A binder for this site on UPF0262 protein GbCGDNIH1_1393 faced a problem of mixed chemistry. The target's helices present nonpolar side chains among acidic and basic ones, and covering such a surface means burying hydrocarbon without stranding charges away from water. All structures and binding effects described here were inferred by computation, and none was observed experimentally.

Target sequence: MSAKQDDTQPIQAASKRLLKVILEGEALTRLSPLQEMDRAQAVADLEAENVFSLERPLPGMTPVSEQGPYVLHLSIQEGRLIFDIRRQDDTFLTVLALALGPFRRLIKDYHLLVDSYVKAVQEAREARIQAIDMGRRGLHNEGAELMRHRLNGKISIDFETARRLFTLVCVLHQRI

Starting minibinder, 63 residues: MEVDVATLEKIERIFKSFLSYFRYIFSSPGTIRRIVEFFSEVTGYDVTVDPDNPYKFTFRKRR

This is the structural model for those sequences.
Amino acid sequence: MSAKQDDTQPIQAASKRLLKVILEGEALTRLSPLQEMDRAQAVADLEAENVFSLERPLPGMTPVSEQGPYVLHLSIQEGRLIFDIRRQDDTFLTVLALALGPFRRLIKDYHLLVDSYVKAVQEAREARIQAIDMGRRGLHNEGAELMRHRLNGKISIDFETARRLFTLVCVLHQRI
Amino acid sequence: MEVDVATLEKIERIFKSFLSYFRYIFSSPGTIRRIVEFFSEVTGYDVTVDPDNPYKFTFRKRR
């Protein structure tokens, strides 16, 4: 059993959540069916329930308690993961850029496992499918931990929200 | 097309494994229809979900 935040029930305060997640990038036009399912389900899960808030007041700006809920535009630009964070009305609030480097191995593994999974299913190789499923589950959990680590001190986020965002990062980056 | 029982049981196990993956990774699969459509495209088996039992599936090889 992978470790979720099972000892903590996230409180979804009206202001401490993503209202909407918008993905931007040319990779979105080339998703495989399995990647599209991952994208669609991750967005749906995020919009249904999540924990996401800025941890620090913006210079000369509204206090953190008054800034959410947020609209997130997520993209990869010039080797960086861009969190374009906006107010509920989609007006600019702030932007956070994370180096993509720490995620590259996990993104590569995601695409390899997706490709291997589709092939194993087509060939009805049960033992292979089960082994790949174990790897895919572990990958998503490892990606969630990395996402939480990289956002620590910047954005307060729970494990499930981090896992969904990691999935979205993987589908945004097709260059392996 | 005629498919033996052992093959259908194998296909069912693979489908349930796929479904279990999505339930593990996501809070809910959202729509069983997307999962059924993907599985059908990849394997060539149509999947029907029992309207009275969401855990019962019927598999038929596509022509």
């Amino acid at each position: 059993m992978s470790a979720k935040q099972d000892d903590t029930q996230p409180i979804q305060a009206a202001s401490k959540r993503l209202l909407k997640v918008i993905l931007e990038g040319e990779a979105l036009t080339r998703l495989s069916p399995l990647q599209e399912m991952d994208r669609a389900q991750a967005v749906a899960d995020l919009e249904a329930e999540n924990v996401f808030s800025l941890e620090r007041p913006l210079p000369g700006m509204t206090p953190v308690s008054e800034q959410g809920p947020y609209v997130l535009h997520l993209s990869i630009q010039e080797g960086r993961l861009i969190f374009d964070i906006r107010r509920q009305d989609d007006t600019f609030l702030t932007v956070l850029a994370l180096a993509l480097g720490p995620f590259r191995r996990l993104i590569k593994d995601y695409h390899l496992l997706v490709d291997s999974y589709v092939k194993a299913v087509q060939e009805a190789r049960e033992a292979r499918i089960q082994a790949i499923d174990m790897g895919r589950r572990g990958l998503h959990n490892e990606g969630a931990e990395l996402m939480r680590h990289r956002l620590n001190g910047k954005i307060s986020i729970d494990f499930e929200t981090a896992r969904r965002l990691f999935t979205l990062v993987c589908v945004l980056h097709q260059r392996i | 097309m005629e498919v033996d029982v052992a093959t259908l049981e194998k296909i069912e196990r693979i489908f349930k494994s796929f479904l279990s993956y999505f339930r593990y990774i996501f809070s809910s699969p959202g729509t069983i229809r997307r999962i059924v459509e993907f599985f059908s495209e990849v394997t060539g088996y149509d999947v029907t979900v029992d309207p009275d039992n969401p855990y019962k599936f019927t598999f038929r090889k596509r022509r």

The binder met the target through two helices and their connecting loop. Mutations always refer to the binder, and each variant was made from and compared with the parent, the best design up to that point.

## Variant 1: K10E

K10E was predicted to weaken binding greatly. Lys10, in the first helix, had donated a hydrogen bond to the backbone of target Ala124 and packed against Ala124 and Glu126. The variant could not be placed confidently. Glutamate cannot donate that bond and would probably repel Glu126.

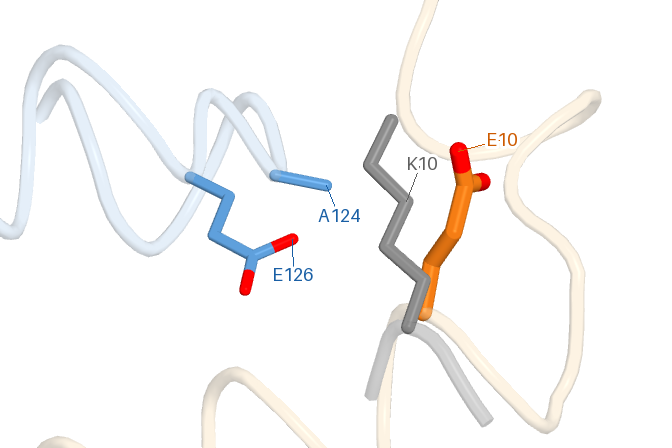
K10E near target Ala124 and Glu126, with the old side chain gray, the new one orange and target residues blue. Here and below, any dashes link polar atoms that lie close in one sampled model; a bond that most other predictions lack is treated as absent in the text.

## Variant 2: K10R/F38H

K10R/F38H was expected to reduce affinity, and its binding geometry was uncertain. Arginine preserved the charge at position 10, while histidine put a smaller, polar ring where Phe38, in the second helix, had covered target Pro33, Leu34 and Met37. Poorer nonpolar packing was plausible, but neither mutation was tested alone.

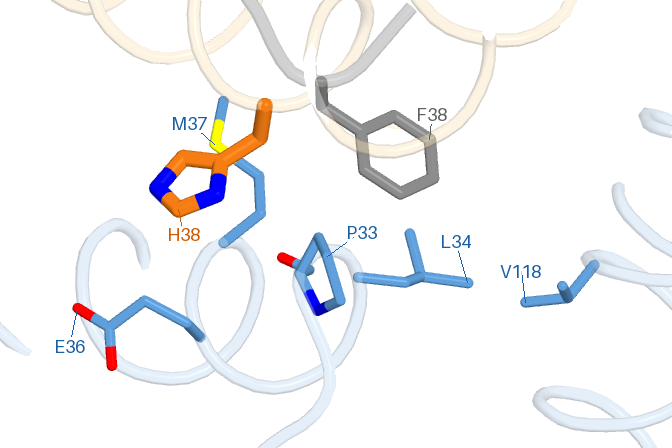
F38H near target Pro33, Leu34 and Met37.

## Variant 3: Y21E

For Y21E, the prediction was much weaker binding. Tyr21, in the first helix, had packed against target Arg136 and hydrogen-bonded to it and His140. No reliable complex emerged. Despite the basic neighbors, a carboxylate apparently could not replace the ring, perhaps because target Asp133 also lay close.

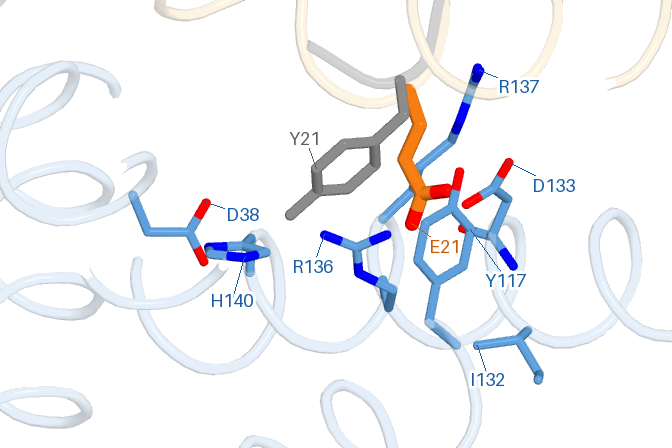
Y21E, overlaid on the parent's pose, near target Asp133, Arg136 and His140.

## Variant 4: F18L/F22L/Y24H

F18L/F22L/Y24H was predicted to be damaging. Both phenylalanines had rested on target Leu34 and Met37, with Phe18 also reaching Tyr117, while Tyr24 had packed on target Arg137 and hydrogen-bonded to Asn141. Shrinking all three first-helix residues may have loosened the fit, although the uncertain pose left their contributions unresolved.

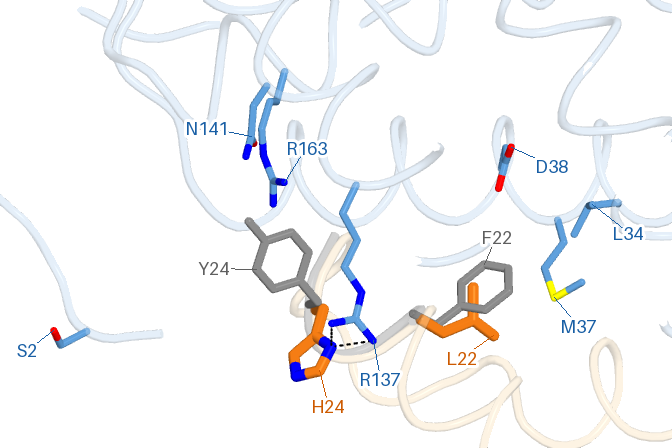
Y24H and F22L near target Leu34, Met37, Arg137 and Asn141.

## Variant 5: I14K/V42W

A large loss of affinity was expected for I14K/V42W. Ile14 had packed against target Ala124, Glu126 and Ile129, and Val42, in the second helix, against Val118, Val121 and Gln122. No dependable pose was found. Either a buried charge or an oversized ring could have disturbed these contacts.

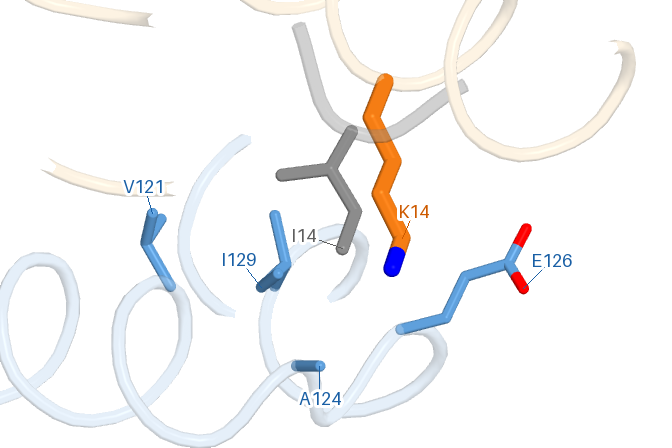
I14K near target Val121, Ala124, Glu126 and Ile129.

## Variant 6: S27Q/F39M

S27Q/F39M was predicted to weaken binding severely, leaving the pose undefined. Ser27, in the loop, had hydrogen-bonded through its backbone to target Asp45, and Phe39, in the second helix, had made no persistent target contact. These contacts did not explain the loss, which might have arisen within the binder's fold.

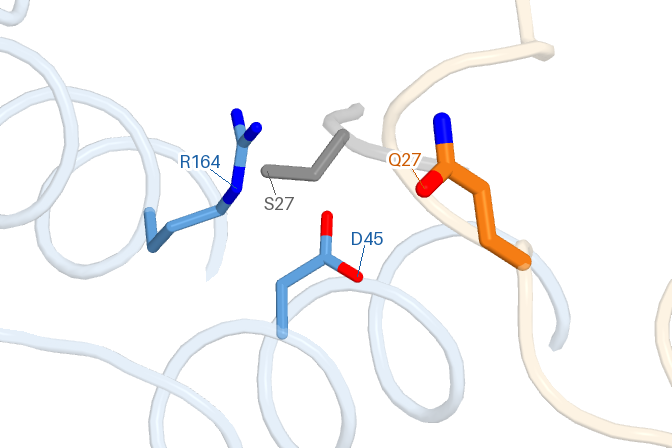
S27Q, overlaid on the parent's pose, near target Asp45 and Arg164.

## Variant 7: F26K

F26K was expected to reduce affinity. The loop's Phe26 had packed against target Asp38, Gln41, Ala42, Asp45 and Arg164, whereas lysine made only a backbone hydrogen bond to Gln41. Hydrogen bonds from binder Ser17, Tyr21 and Tyr24 also vanished. Even beside aspartates, a broad ring seemed more useful than a positive charge.

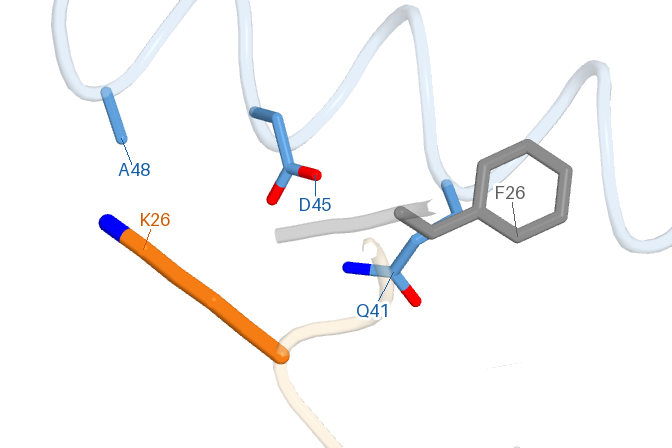
F26K, with the parent overlaid on the new pose, near target Gln41, Asp45 and Ala48.

## Variant 8: F18M/I35L

F18M/I35L was predicted to strengthen binding and became the parent. Met18 kept the contact with target Tyr117 but exchanged Leu34 and Met37 for Val121. Leu35, in the second helix, packed on target Met37 as isoleucine had. Binder Arg34 gained a hydrogen bond to target Gln41, while Ser17 lost its bond to Asp133. Flexible methionine may have fitted better, but its effect was not isolated.

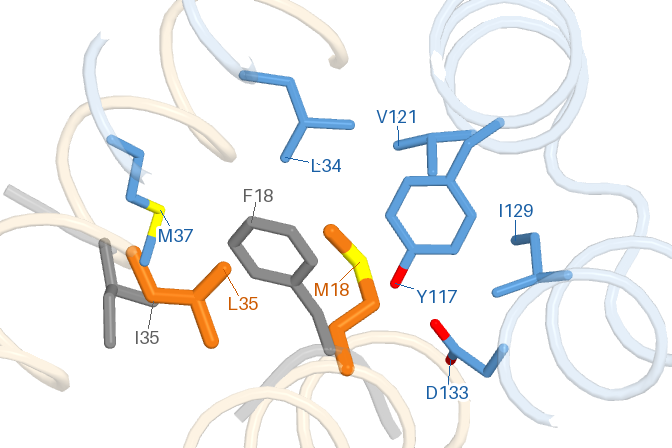
F18M and I35L near target Leu34, Met37, Tyr117 and Val121.

## Variant 9: S20Y

S20Y was expected to enhance affinity and was carried forward. Ser20, in the first helix, had only grazed target Arg137 in the parent, and tyrosine found no lasting partner. Elsewhere, binder Met18 reached target Ile129, Phe38 reached Tyr117, and Tyr21 traded packing on Arg136 and Arg137 for Met134. Any benefit therefore appeared indirect.

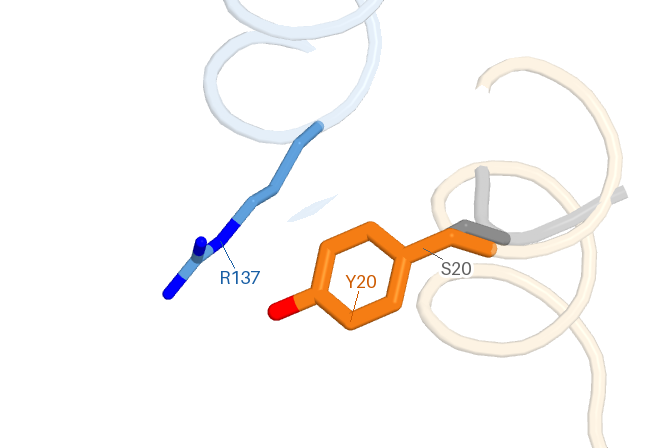
S20Y near target Arg137.

## Variant 10: Y24E/F26Y/R34N

Predicted to be advantageous, Y24E/F26Y/R34N became the next parent. Glu24 gave up the hydrogen bond to target Asn141 but formed a salt bridge with Arg137. Tyr26 preserved the ring's packing and added a hydrogen bond to target Asp38. Asn34, in the second helix, still touched target Met37 and Gln41, without arginine's hydrogen bond or Ala40 contact. The new polar pairings offered a likely explanation, though credit could not be divided.

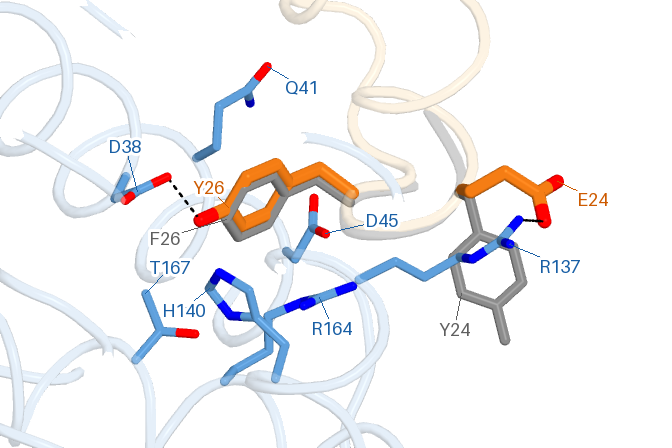
F26Y and Y24E near target Asp38, Gln41, Asp45, Arg137 and Arg164.

## Variant 11: Y26N

Y26N was predicted to be highly damaging and yielded no trustworthy pose. Asparagine can form hydrogen bonds, but was probably too small to span the surface from target Asp38 to Arg164 that tyrosine had covered. As with lysine, the result pointed to a need for the ring.

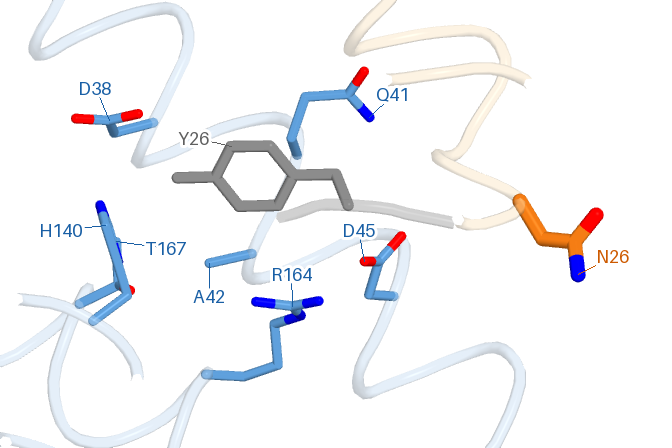
Y26N, overlaid on the parent's pose, near target Asp38, Gln41, Asp45 and Arg164.

## Variant 12: M18Y

Affinity was expected to fall sharply with M18Y. Methionine had nestled among target Tyr117, Val121 and Ile129, and the variant had no well-defined placement. Phenylalanine had been accommodated earlier, so the difficulty may have been tyrosine's hydroxyl, or a rigid ring in the rearranged interface.

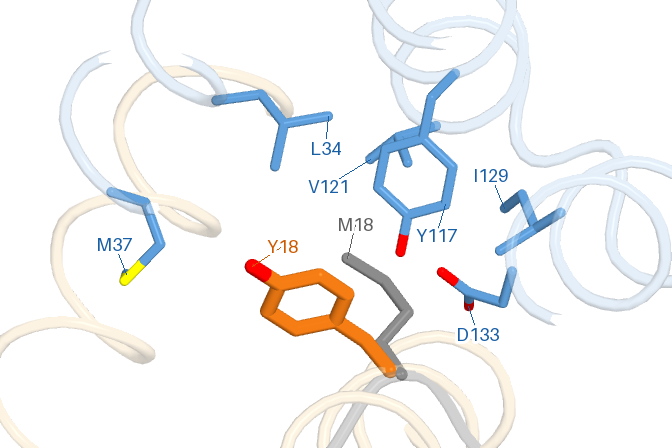
M18Y near target Tyr117, Val121 and Ile129.

## Variant 13: M18Q

M18Q was predicted to weaken binding substantially. Glutamine hydrogen-bonded to target Tyr117 and Asp133 and still packed on Tyr117 and Ile129, but left Val121. Binder Lys10 also lost its bond to target Ala124. Since glutamine approaches methionine in size, polarity was the likely fault: the new bonds may not have repaid the cost of removing water from an amide.

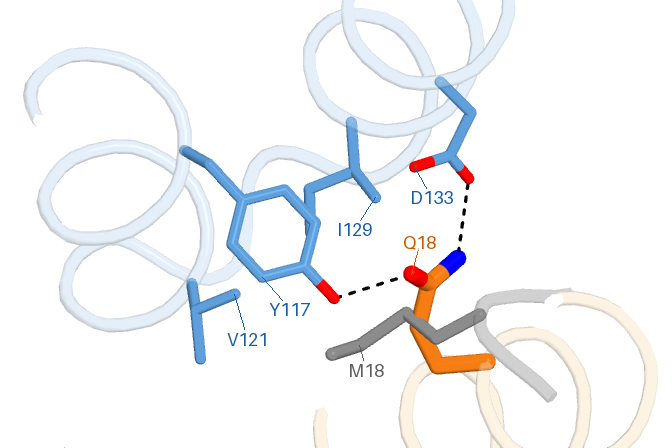
M18Q near target Tyr117, Val121, Ile129 and Asp133.

## Variant 14: I14A/Y21F

With I14A/Y21F, affinity was expected to decline. Alanine retained target Ala124 but no longer reached Glu126 or Ile129, and binder Met18 also lost Ile129. Phe21 stayed on target Asp133 and Arg137, exchanging Met134 for Arg136. Thinner packing around Ile129 was a reasonable explanation, although the missing hydroxyl could have contributed.

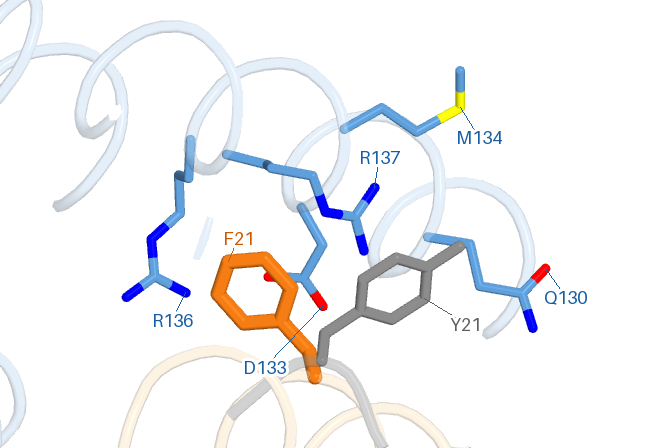
Y21F near target Asp133, Met134, Arg136 and Arg137.

## Variant 15: F22L/Y26R

F22L/Y26R was predicted to be strongly damaging, with no credible binding geometry. Phe22 had contacted target Leu34, Met37, Tyr117 and Arg136. Arginine removed the ring at position 26 and would bring positive charge near target Arg164. The outcome agreed with earlier losses at position 26, but leucine might have shared responsibility.

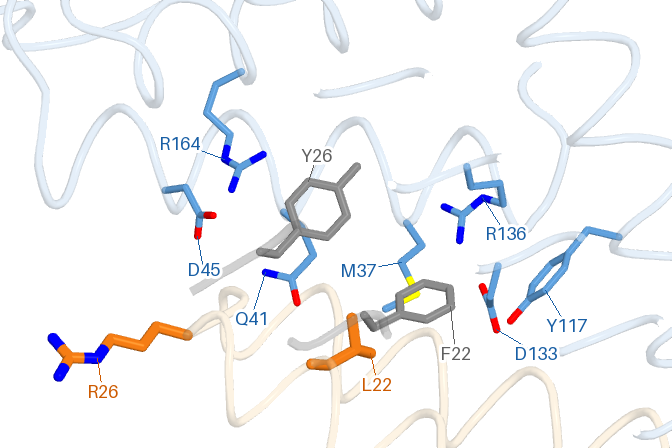
Y26R and F22L, overlaid on the parent's pose, near target Met37, Asp45, Tyr117 and Arg164.

## Variant 16: S28G

S28G was predicted to strengthen binding and was retained. Glycine kept the loop's backbone hydrogen bond to target Asp45, while surrendering serine's side-chain bond and its packing on Ala44 and Asp45. Binder Pro29 gained a backbone bond to target Gln41 as Thr31 lost its own bond there. Tyr21 bonded to target Gln130, and Phe22 shifted from Leu34 and Tyr117 toward Gln41. Glycine's conformational freedom may have let the loop settle more favorably.

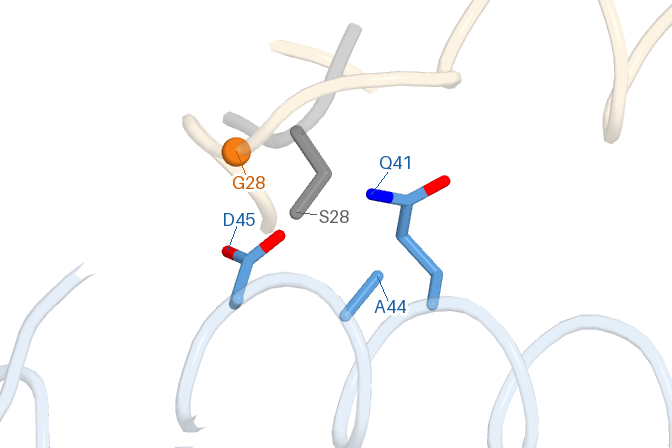
S28G near target Gln41, Ala44 and Asp45.

## What the target favored

The best design, F18M/S20Y/Y24E/F26Y/S28G/R34N/I35L, had a confidently modelled interface and was predicted to bind far more strongly than the starting binder.

Final sequence: MEVDVATLEKIERIFKSMLYYFREIYSGPGTIRNLVEFFSEVTGYDVTVDPDNPYKFTFRKRR

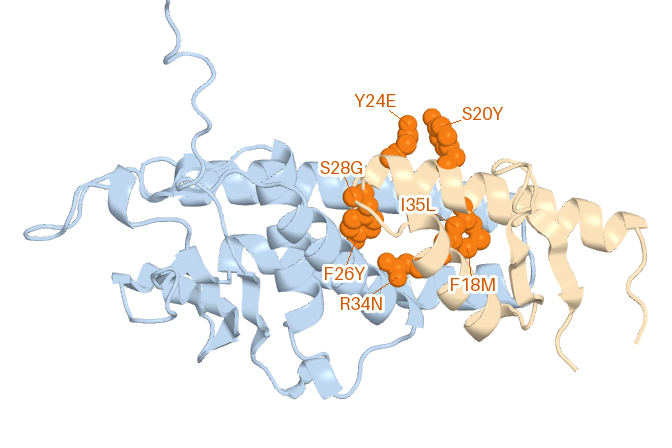
The final complex, with the target pale blue, the binder pale orange and side chains differing from the start shown as orange spheres.

The predictions favored nonpolar coverage of the target surface formed by Pro33, Leu34, Met37, Tyr117, Val118, Val121 and Ile129. Binder Met18 was the best-tested contributor, supported by Ile14, Phe22, Leu35, Phe38 and Val42, whose individual requirements were less certain. Rings were preferred at binder positions 21 and 26, against the target's more polar surfaces around Arg137 and Asp38.

Around this packing, the favored design placed Lys10 at the backbone of target Ala124, Arg13 opposite Glu126, and Glu24 opposite Arg137. The backbone of Ile25 engaged target Arg163 and Arg164, and that of the loop, with glycine at position 28, engaged Gln41 and Asp45. Tyr20 was favored without a steady contact of its own.

The predictions argued against glutamate at positions 10 and 21, polar side chains at 18, and loss of the ring at 26, even when the replacement offered a hydrogen bond or a seemingly complementary charge.